# A helical minibinder against a Brevundimonas Crp/Fnr family transcriptional regulator

The target, the Brevundimonas regulator or possibly one domain of it: MIVEGTDLHEAIRAALGCSPDVARAVAVHANARHYTAQAQILRADDRAEAAWLVMVGRAQALAYTVDGQMVLIHEYRVGDLFGAVGPAEVWPVEAAVIAAEPTSAACVPAADFVLLVDRHGSLGLLLVGSLLRQLRATSMRMINRTTLSAPGRVYAELLRLARLGDGKTIRPAPVHAALAVTVQSTRETVSRAVNALERRGIVRRENDTLLIVAAQRLEEMVI

The starting binder, 64 residues long: SFFDLFFLFLFVFDDLNFILRFFDYIERRLSGKLSKKEQRAFELFKEDFKELFKNFFSDSFFDD

Backbone model:
Amino acid sequence: MIVEGTDLHEAIRAALGCSPDVARAVAVHANARHYTAQAQILRADDRAEAAWLVMVGRAQALAYTVDGQMVLIHEYRVGDLFGAVGPAEVWPVEAAVIAAEPTSAACVPAADFVLLVDRHGSLGLLLVGSLLRQLRATSMRMINRTTLSAPGRVYAELLRLARLGDGKTIRPAPVHAALAVTVQSTRETVSRAVNALERRGIVRRENDTLLIVAAQRLEEMVI
Amino acid sequence: SFFDLFFLFLFVFDDLNFILRFFDYIERRLSGKLSKKEQRAFELFKEDFKELFKNFFSDSFFDD
Repeated sequence: MIVEGTDLHEAIRAALGCSPDVARAVAVHANARHYTAQAQILRADDRAEAAWLVMVGRAQALAYTVDGQMVLIHEYRVGDLFGAVGPAEVWPVEAAVIAAEPTSAACVPAADFVLLVDRHGSLGLLLVGSLLRQLRATSMRMINRTTLSAPGRVYAELLRLARLGDGKTIRPAPVHAALAVTVQSTRETVSRAVNALERRGIVRRENDTLLIVAAQRLEEMVI
Repeated sequence: SFFDLFFLFLFVFDDLNFILRFFDYIERRLSGKLSKKEQRAFELFKEDFKELFKNFFSDSFFDD
């Protein structure tokens, strides 16, 4: 997923939803970076020296427990910022960041990003919006982890993904391993849950999409 | 497992603290640099944060 043929400032403007002037100011200091799926953007043991703005694709902040379990901390979608994004001396994440799918990001050196926020208050506000969206998503995953069974979390996540579109269609169909990371379960548990939904006629796989045939029934199964 | 919940709690608390410190930064350094529209947007973000904080904690631990 390459941002070729698109001016960097226009990609930044579209991603942030900012004014053209702010987008151009950011673009002066930014370099486009392209990552294949599963590429590591930030290592857990590295201090971030740049801010990343996701322009295309998706990235994930992942922490690893002492027994090697992977935990999804944050997901960064188009318009989200991560890395060295604040004037505070403490960075919000000591986790690795990987590209969850092919991803393009604007990469701005930390010192330049601080100056841009100081000069353009609207950029600071856009950062707050990104941080709040990230916090809301992580909080919901934690609530679901404490209140729902593992299959229930799978069902809730399928419904959430469908709501990003028409409420019925998940495009592309989720990879079971990726879904397992999101719902904090195993690939095997996810596969069993999804296969059971298919057998019961609640979902149907159509090439590269997953269709929720009986959304209300699926909602009743979120337990 | 327990470890995944523990990690999520730690990062949620880190996020809350970082956002509060960033609100202070905007208040102290950027308020004179924000347009009236931007100042209103900032106030709305503060309200959104309060609701998220209340919703996250009120049903579990920190009902004020």

The site centres on a helical stretch of the target with a hydrophobic face: L125, V128, L131, L132, L135 and M142. Target D118 lies at one end and target R145 at the other, with strands and loops alongside. The binder's helix 1 runs the length of the site, and after a short loop, helix 2 returns along the hydrophobic face.

All structures and outcomes here are computed rather than measured, with each substitution's effect inferred from how a predicted interface is rated. Each step starts from the best design so far, called the reference. From here on, residues belong to the binder unless marked as the target's.

## The hydrophobic face and its charged ends

Step 1 is I26→L, in helix 1, where the isoleucine only grazes target G124 and V128. Predicted binding is essentially unchanged, and the reference keeps I26. Leucine makes the same faint contacts, while nearby K33 loses its hydrogen bond to the backbone of target D118. With so little contact, the site probably has little means of telling these two isomers apart.

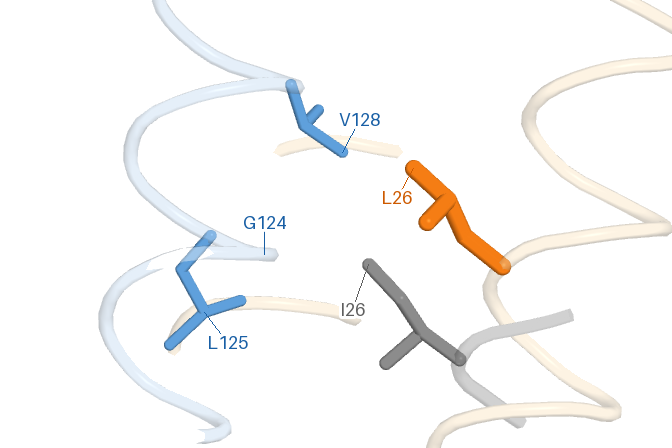
I26→L beside target G124, L125 and V128, with the old side chain gray, the new one orange and target residues blue. Dashes in these pictures mark polar contacts in a single prediction; the discussion ignores those that don't recur across predictions.

Step 2, R29→K, changes the arginine near the end of helix 1 that forms a salt bridge with target D118. Predicted binding is far weaker, so R29 stays. The variant cannot be placed reliably on the target, leaving no new contacts to inspect. Since lysine keeps the positive charge, the likely loss is arginine's reach or its flat guanidinium group, which pairs especially well with a carboxylate.

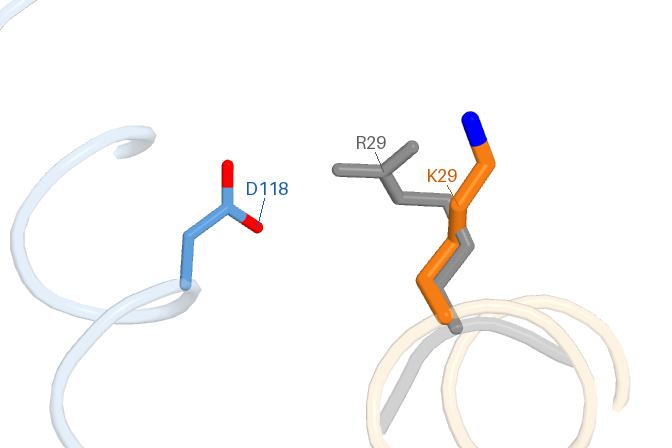
R29→K, shown with target D118.

Step 3 moves to the start of helix 1 with D4→W. The aspartate makes a salt bridge with target R145 and a hydrogen bond to target Q184. The substitution is predicted to weaken binding greatly and is dropped. No dependable complex emerges, but tryptophan cannot supply the negative charge, and its large ring may fit poorly in this polar corner.

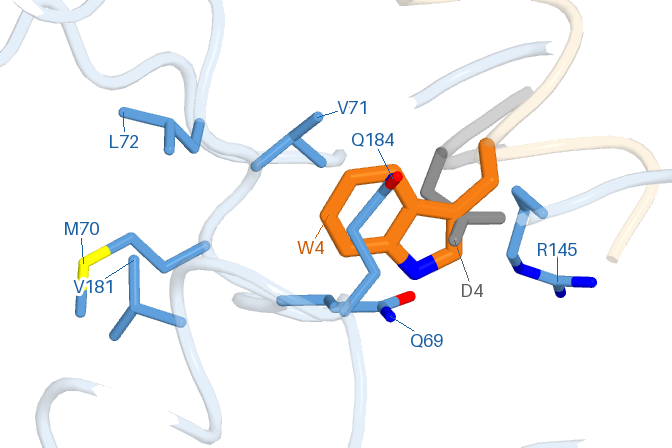
D4→W laid onto the reference's pose, near target Q69, V71, R145 and Q184.

Step 4 combines L16→M and E38→L. In helix 1, L16 rests against target L135; in helix 2, E38 lies against target S122 and L125. Together they give much weaker predicted binding, with no well-defined placement, and neither is kept. Flexible methionine might fit less snugly than leucine, or losing the glutamate might unsettle the start of helix 2. The two effects cannot be separated.

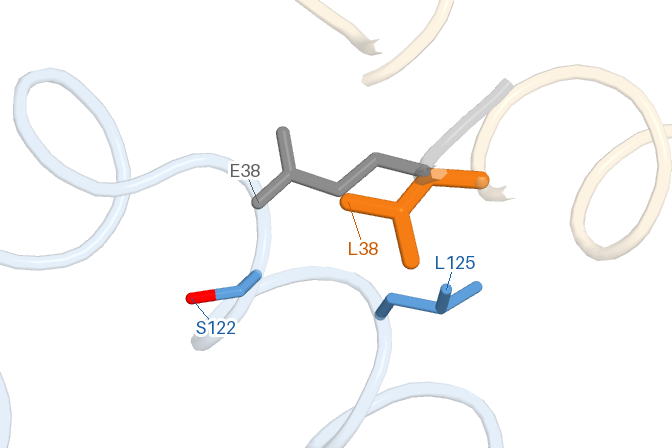
E38→L, with target S122 and L125.

## The N-terminal tip and the far end of helix 2

Step 5 is F3→E, replacing a ring that sits against target T65 and V66 at the tip of helix 1. Predicted binding is stronger, and this becomes the reference. The glutamate still touches target T65, but it also comes close to target D67, a like charge, so the contacts do not explain the gain. One possibility is that this edge position suits a polar side chain, particularly as acidic residues tend to stabilize the first turn of a helix.

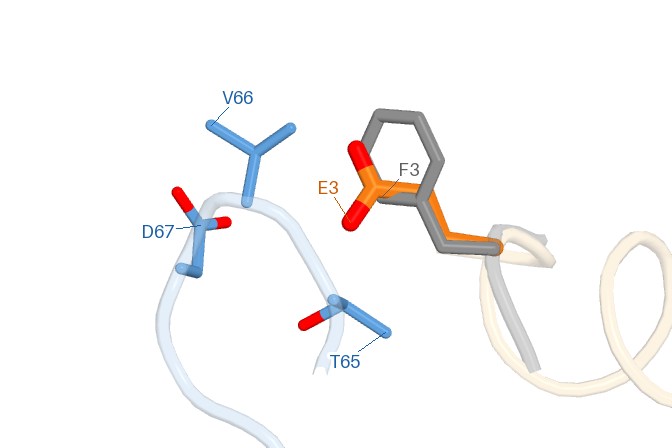
F3→E next to target T65, V66 and D67.

Step 6, F56→V, shrinks a helix 2 side chain that leans on target M142. It is predicted to strengthen binding, and V56 joins E3 in the reference. Valine only brushes target S139 and M142, yet helix 1 picks up contacts: D4 with target Q69, F7 with target Y64, and D15 with target L135. Removing the bulky ring may let the other helix settle more closely.

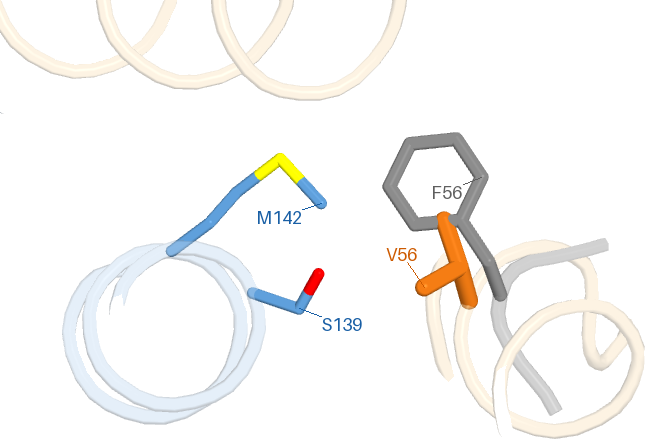
F56→V opposite target S139 and M142.

Step 7 makes L52→K one turn earlier, where leucine lies against target L135 and R136. Predicted binding is much weaker, and the reference retains L52. The variant has no trustworthy bound arrangement. A plausible reason is that lysine brings a charge to the hydrophobic surface of target L135, and a positive one right beside target R136.

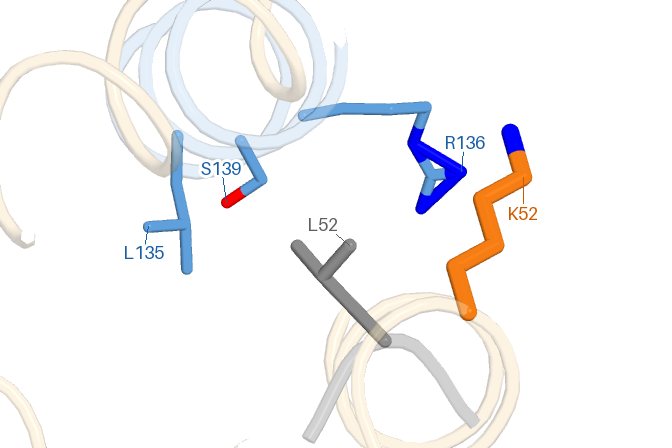
L52→K laid onto the reference's pose, with target L135, R136 and S139.

## Along both helices and the loop between them

Step 8 pairs F7→I with V12→A in helix 1. F7 covers target A63, Y64, T65 and V93, while V12 nestles among target L135, T138, S139 and M142. The pair is predicted to weaken binding sharply and is discarded. The modelled complex is too uncertain to read. Both substitutions remove hydrophobic bulk and could leave gaps, though this step alone cannot assign the loss to either.

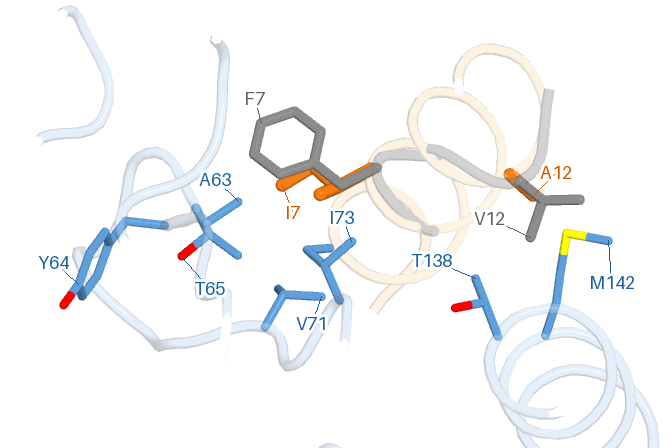
F7→I and V12→A, with target residues including A63, Y64, T65, T138 and M142.

Step 9 is D4→E, which lengthens the acid by one methylene. In the reference, D4 touches target Q69, pairs with target R145 and hydrogen-bonds to target Q184. Predicted binding is weaker, so D4 remains.

Glutamate preserves the salt bridge, but its hydrogen bond goes to target Q69 in place of Q184. S1 also loses its backbone hydrogen bond to target R145, and L5 comes off target M142, although F22 gains contact with target P87. The extra length seems to nudge the start of helix 1 out of position, suggesting that geometry matters here as well as charge.

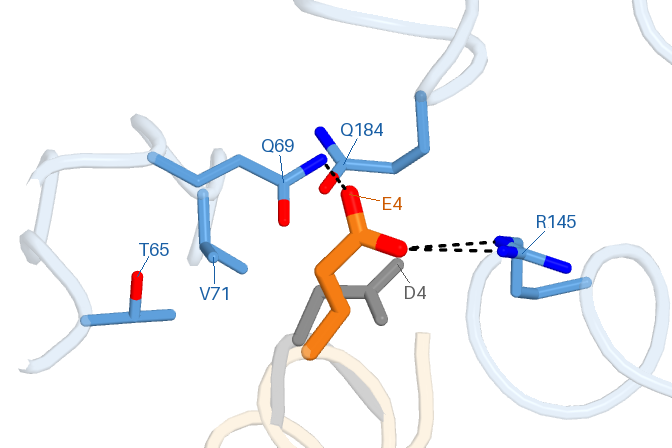
D4→E among target T65, Q69, V71, R145 and Q184.

Step 10, Y25→N, replaces a helix 1 tyrosine that touches target V117 and hydrogen-bonds to target D118. The result is far weaker predicted binding, and Y25 is retained. No reliable pose is available for the variant. Asparagine can donate a hydrogen bond too, but it is probably too short to reach the same partner, and it lacks the ring's packing surface.

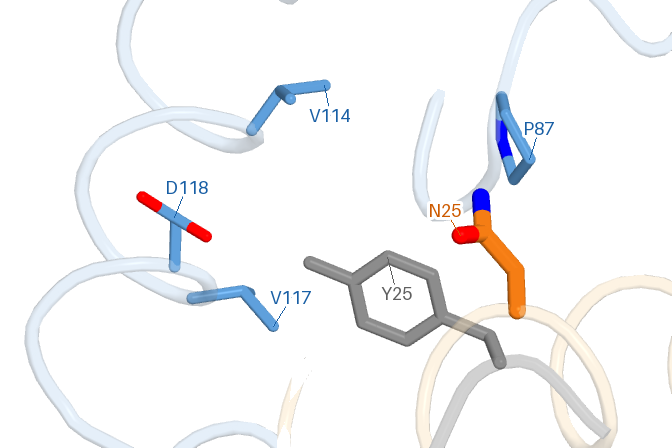
Y25→N near target P87, V114, V117 and D118.

Step 11 takes F7→I alone, at the position covering target A63, Y64, T65 and V93. It is predicted to weaken binding severely, with no credible placement, and the reference keeps F7. This substitution would therefore suffice to explain step 8, while the effect of V12→A remains unknown. The target's strand surface apparently suits a broad, flat ring better than a smaller, branched side chain.

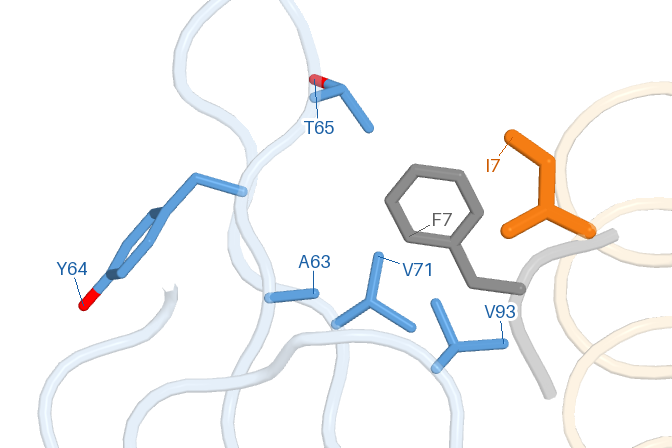
F7→I against target A63, Y64, T65, V71 and V93.

Step 12 is F49→M, in the middle of helix 2, where the ring contacts target L132 and L135. Predicted binding becomes much weaker, so F49 stays. How the variant would sit is unresolved. Methionine is also hydrophobic, but it is narrower and more flexible, and may cover those leucines less well than a rigid ring.

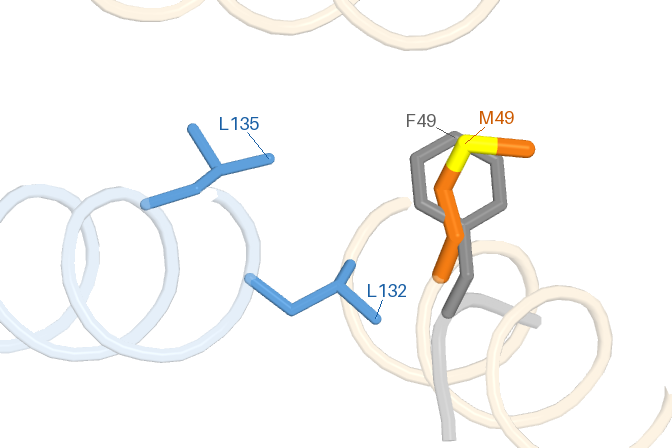
F49→M facing target L132 and L135.

Step 13 makes L34→T in the loop between the helices, where leucine rests on target G121. This is predicted to weaken binding by a large margin and is not carried forward. With no convincing complex, the reason is tentative. Glycine leaves room on a helix surface that leucine can fill, and the shorter, more polar threonine may fail to fill it or may reshape the loop.

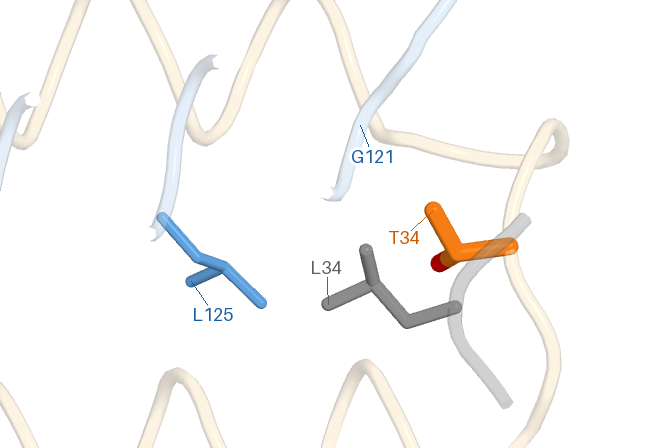
L34→T, with target G121 and L125.

## The edges of helix 1

Step 14 brings together D14→K and R21→F, on the side of helix 1 facing a target loop. D14 touches target W91 and sits near the like-charged target E89, while R21 forms a salt bridge with that same glutamate. Predicted binding is stronger, and both substitutions enter the reference.

K14 still touches target W91, and F21 gives up the salt bridge to lie against target P87. Neighbouring F22 gains target V85 and G86 while leaving target G124, and D4 loses contact with target Q69. Relief of charge repulsion could be responsible, as could the favorable stacking of an aromatic ring on proline, but neither substitution can be credited alone.

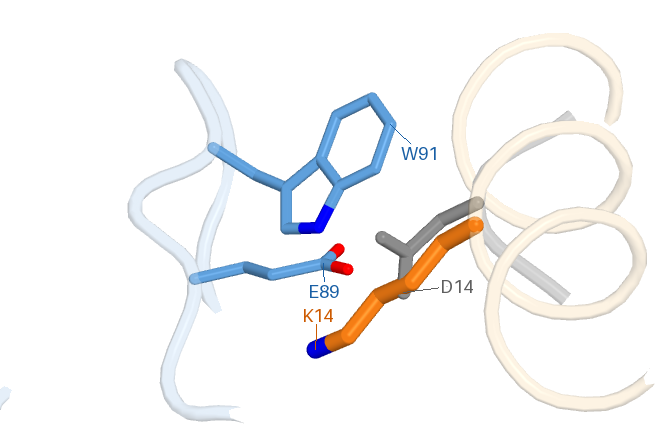
D14→K beside target E89 and W91.

Step 15 combines E3→N and D4→Y. By now E3 touches target T65 and V66 and hydrogen-bonds to the latter's backbone. D4 touches target V71 and keeps its bonds to target R145 and Q184. Predicted binding is far weaker for the pair, and both acids stay.

N3 makes only glancing contact with target D67. Y4 touches target V71 and R145 and still hydrogen-bonds to target Q184, but the salt bridge is gone. So are the S1 backbone bond to target R145 and the V12 contact with target T138. Losing D4 is a likely contributor, given steps 3 and 9, though losing the E3 contacts may matter too.

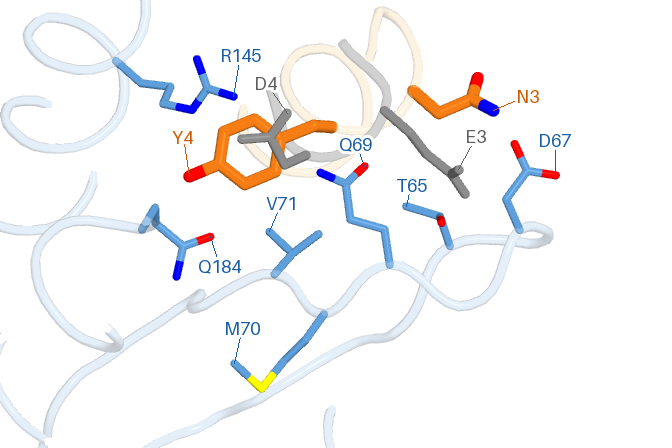
E3→N and D4→Y, with target residues including T65, D67, V71, R145 and Q184.

Step 16 is L30→W, at the end of helix 1, where leucine touches target D118. The substitution is predicted to strengthen binding and is carried forward. Tryptophan spreads across target R119, H120 and G121. Elsewhere, F18 shifts from target P87 to target V90 and W91, and V12 gains target S139, while F7 leaves target V93 and K33 loses its hydrogen bond to the backbone of target D118. The larger ring probably helps by covering surface beyond leucine's reach.

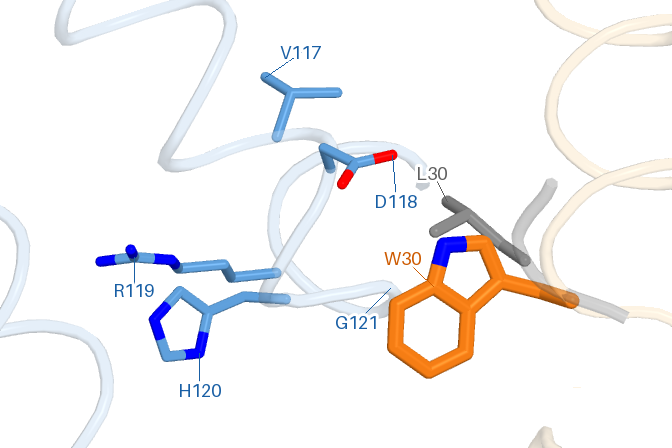
L30→W alongside target V117, D118, R119, H120 and G121.

## The interface as a whole

The best design overall is the reference after step 16, carrying F3→E, D14→K, R21→F, L30→W and F56→V. Its predicted binding is far stronger than the starting binder's, and its interface is modelled with confidence.

Its sequence: SFEDLFFLFLFVFKDLNFILFFFDYIERRWSGKLSKKEQRAFELFKEDFKELFKNVFSDSFFDD

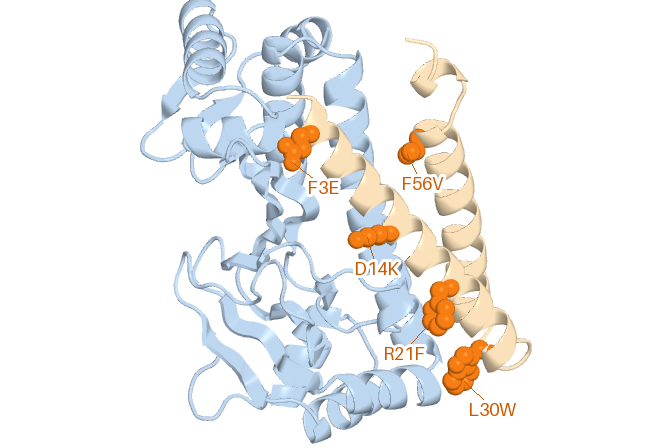
The final complex, with the target pale blue, the binder pale orange and side chains that differ from the start as orange spheres.

The predictions favor a well-filled hydrophobic core. V12, L16, I19, F22, F45, F49 and L52 cover the target's helical face, and F7 covers the neighbouring strand. Within that set, single substitutions support aromatic rings at binder positions 7 and 49 and a nonpolar residue at 52. The case for the others rests mainly on their modelled contacts.

At the ends of the site, the predictions favor polar groups of a particular length and shape: aspartate at position 4 for target R145 and Q184, and tyrosine at 25 with arginine at 29 for target D118. Leucine is preferred to threonine at loop position 34.

The predicted gains lie around the rim, with glutamate at 3, a broad tryptophan at 30 and a smaller valine at 56. K14 and F21 are favored as a pair, and in the final model K14 forms a salt bridge with target E94 while F21 rests on target P87.

The predictions argue against trimming the core rings, putting a positive charge at 52, or assuming that a conservative substitution is harmless at a polar anchor. Both R29→K and D4→E preserve charge, and both are predicted to weaken binding.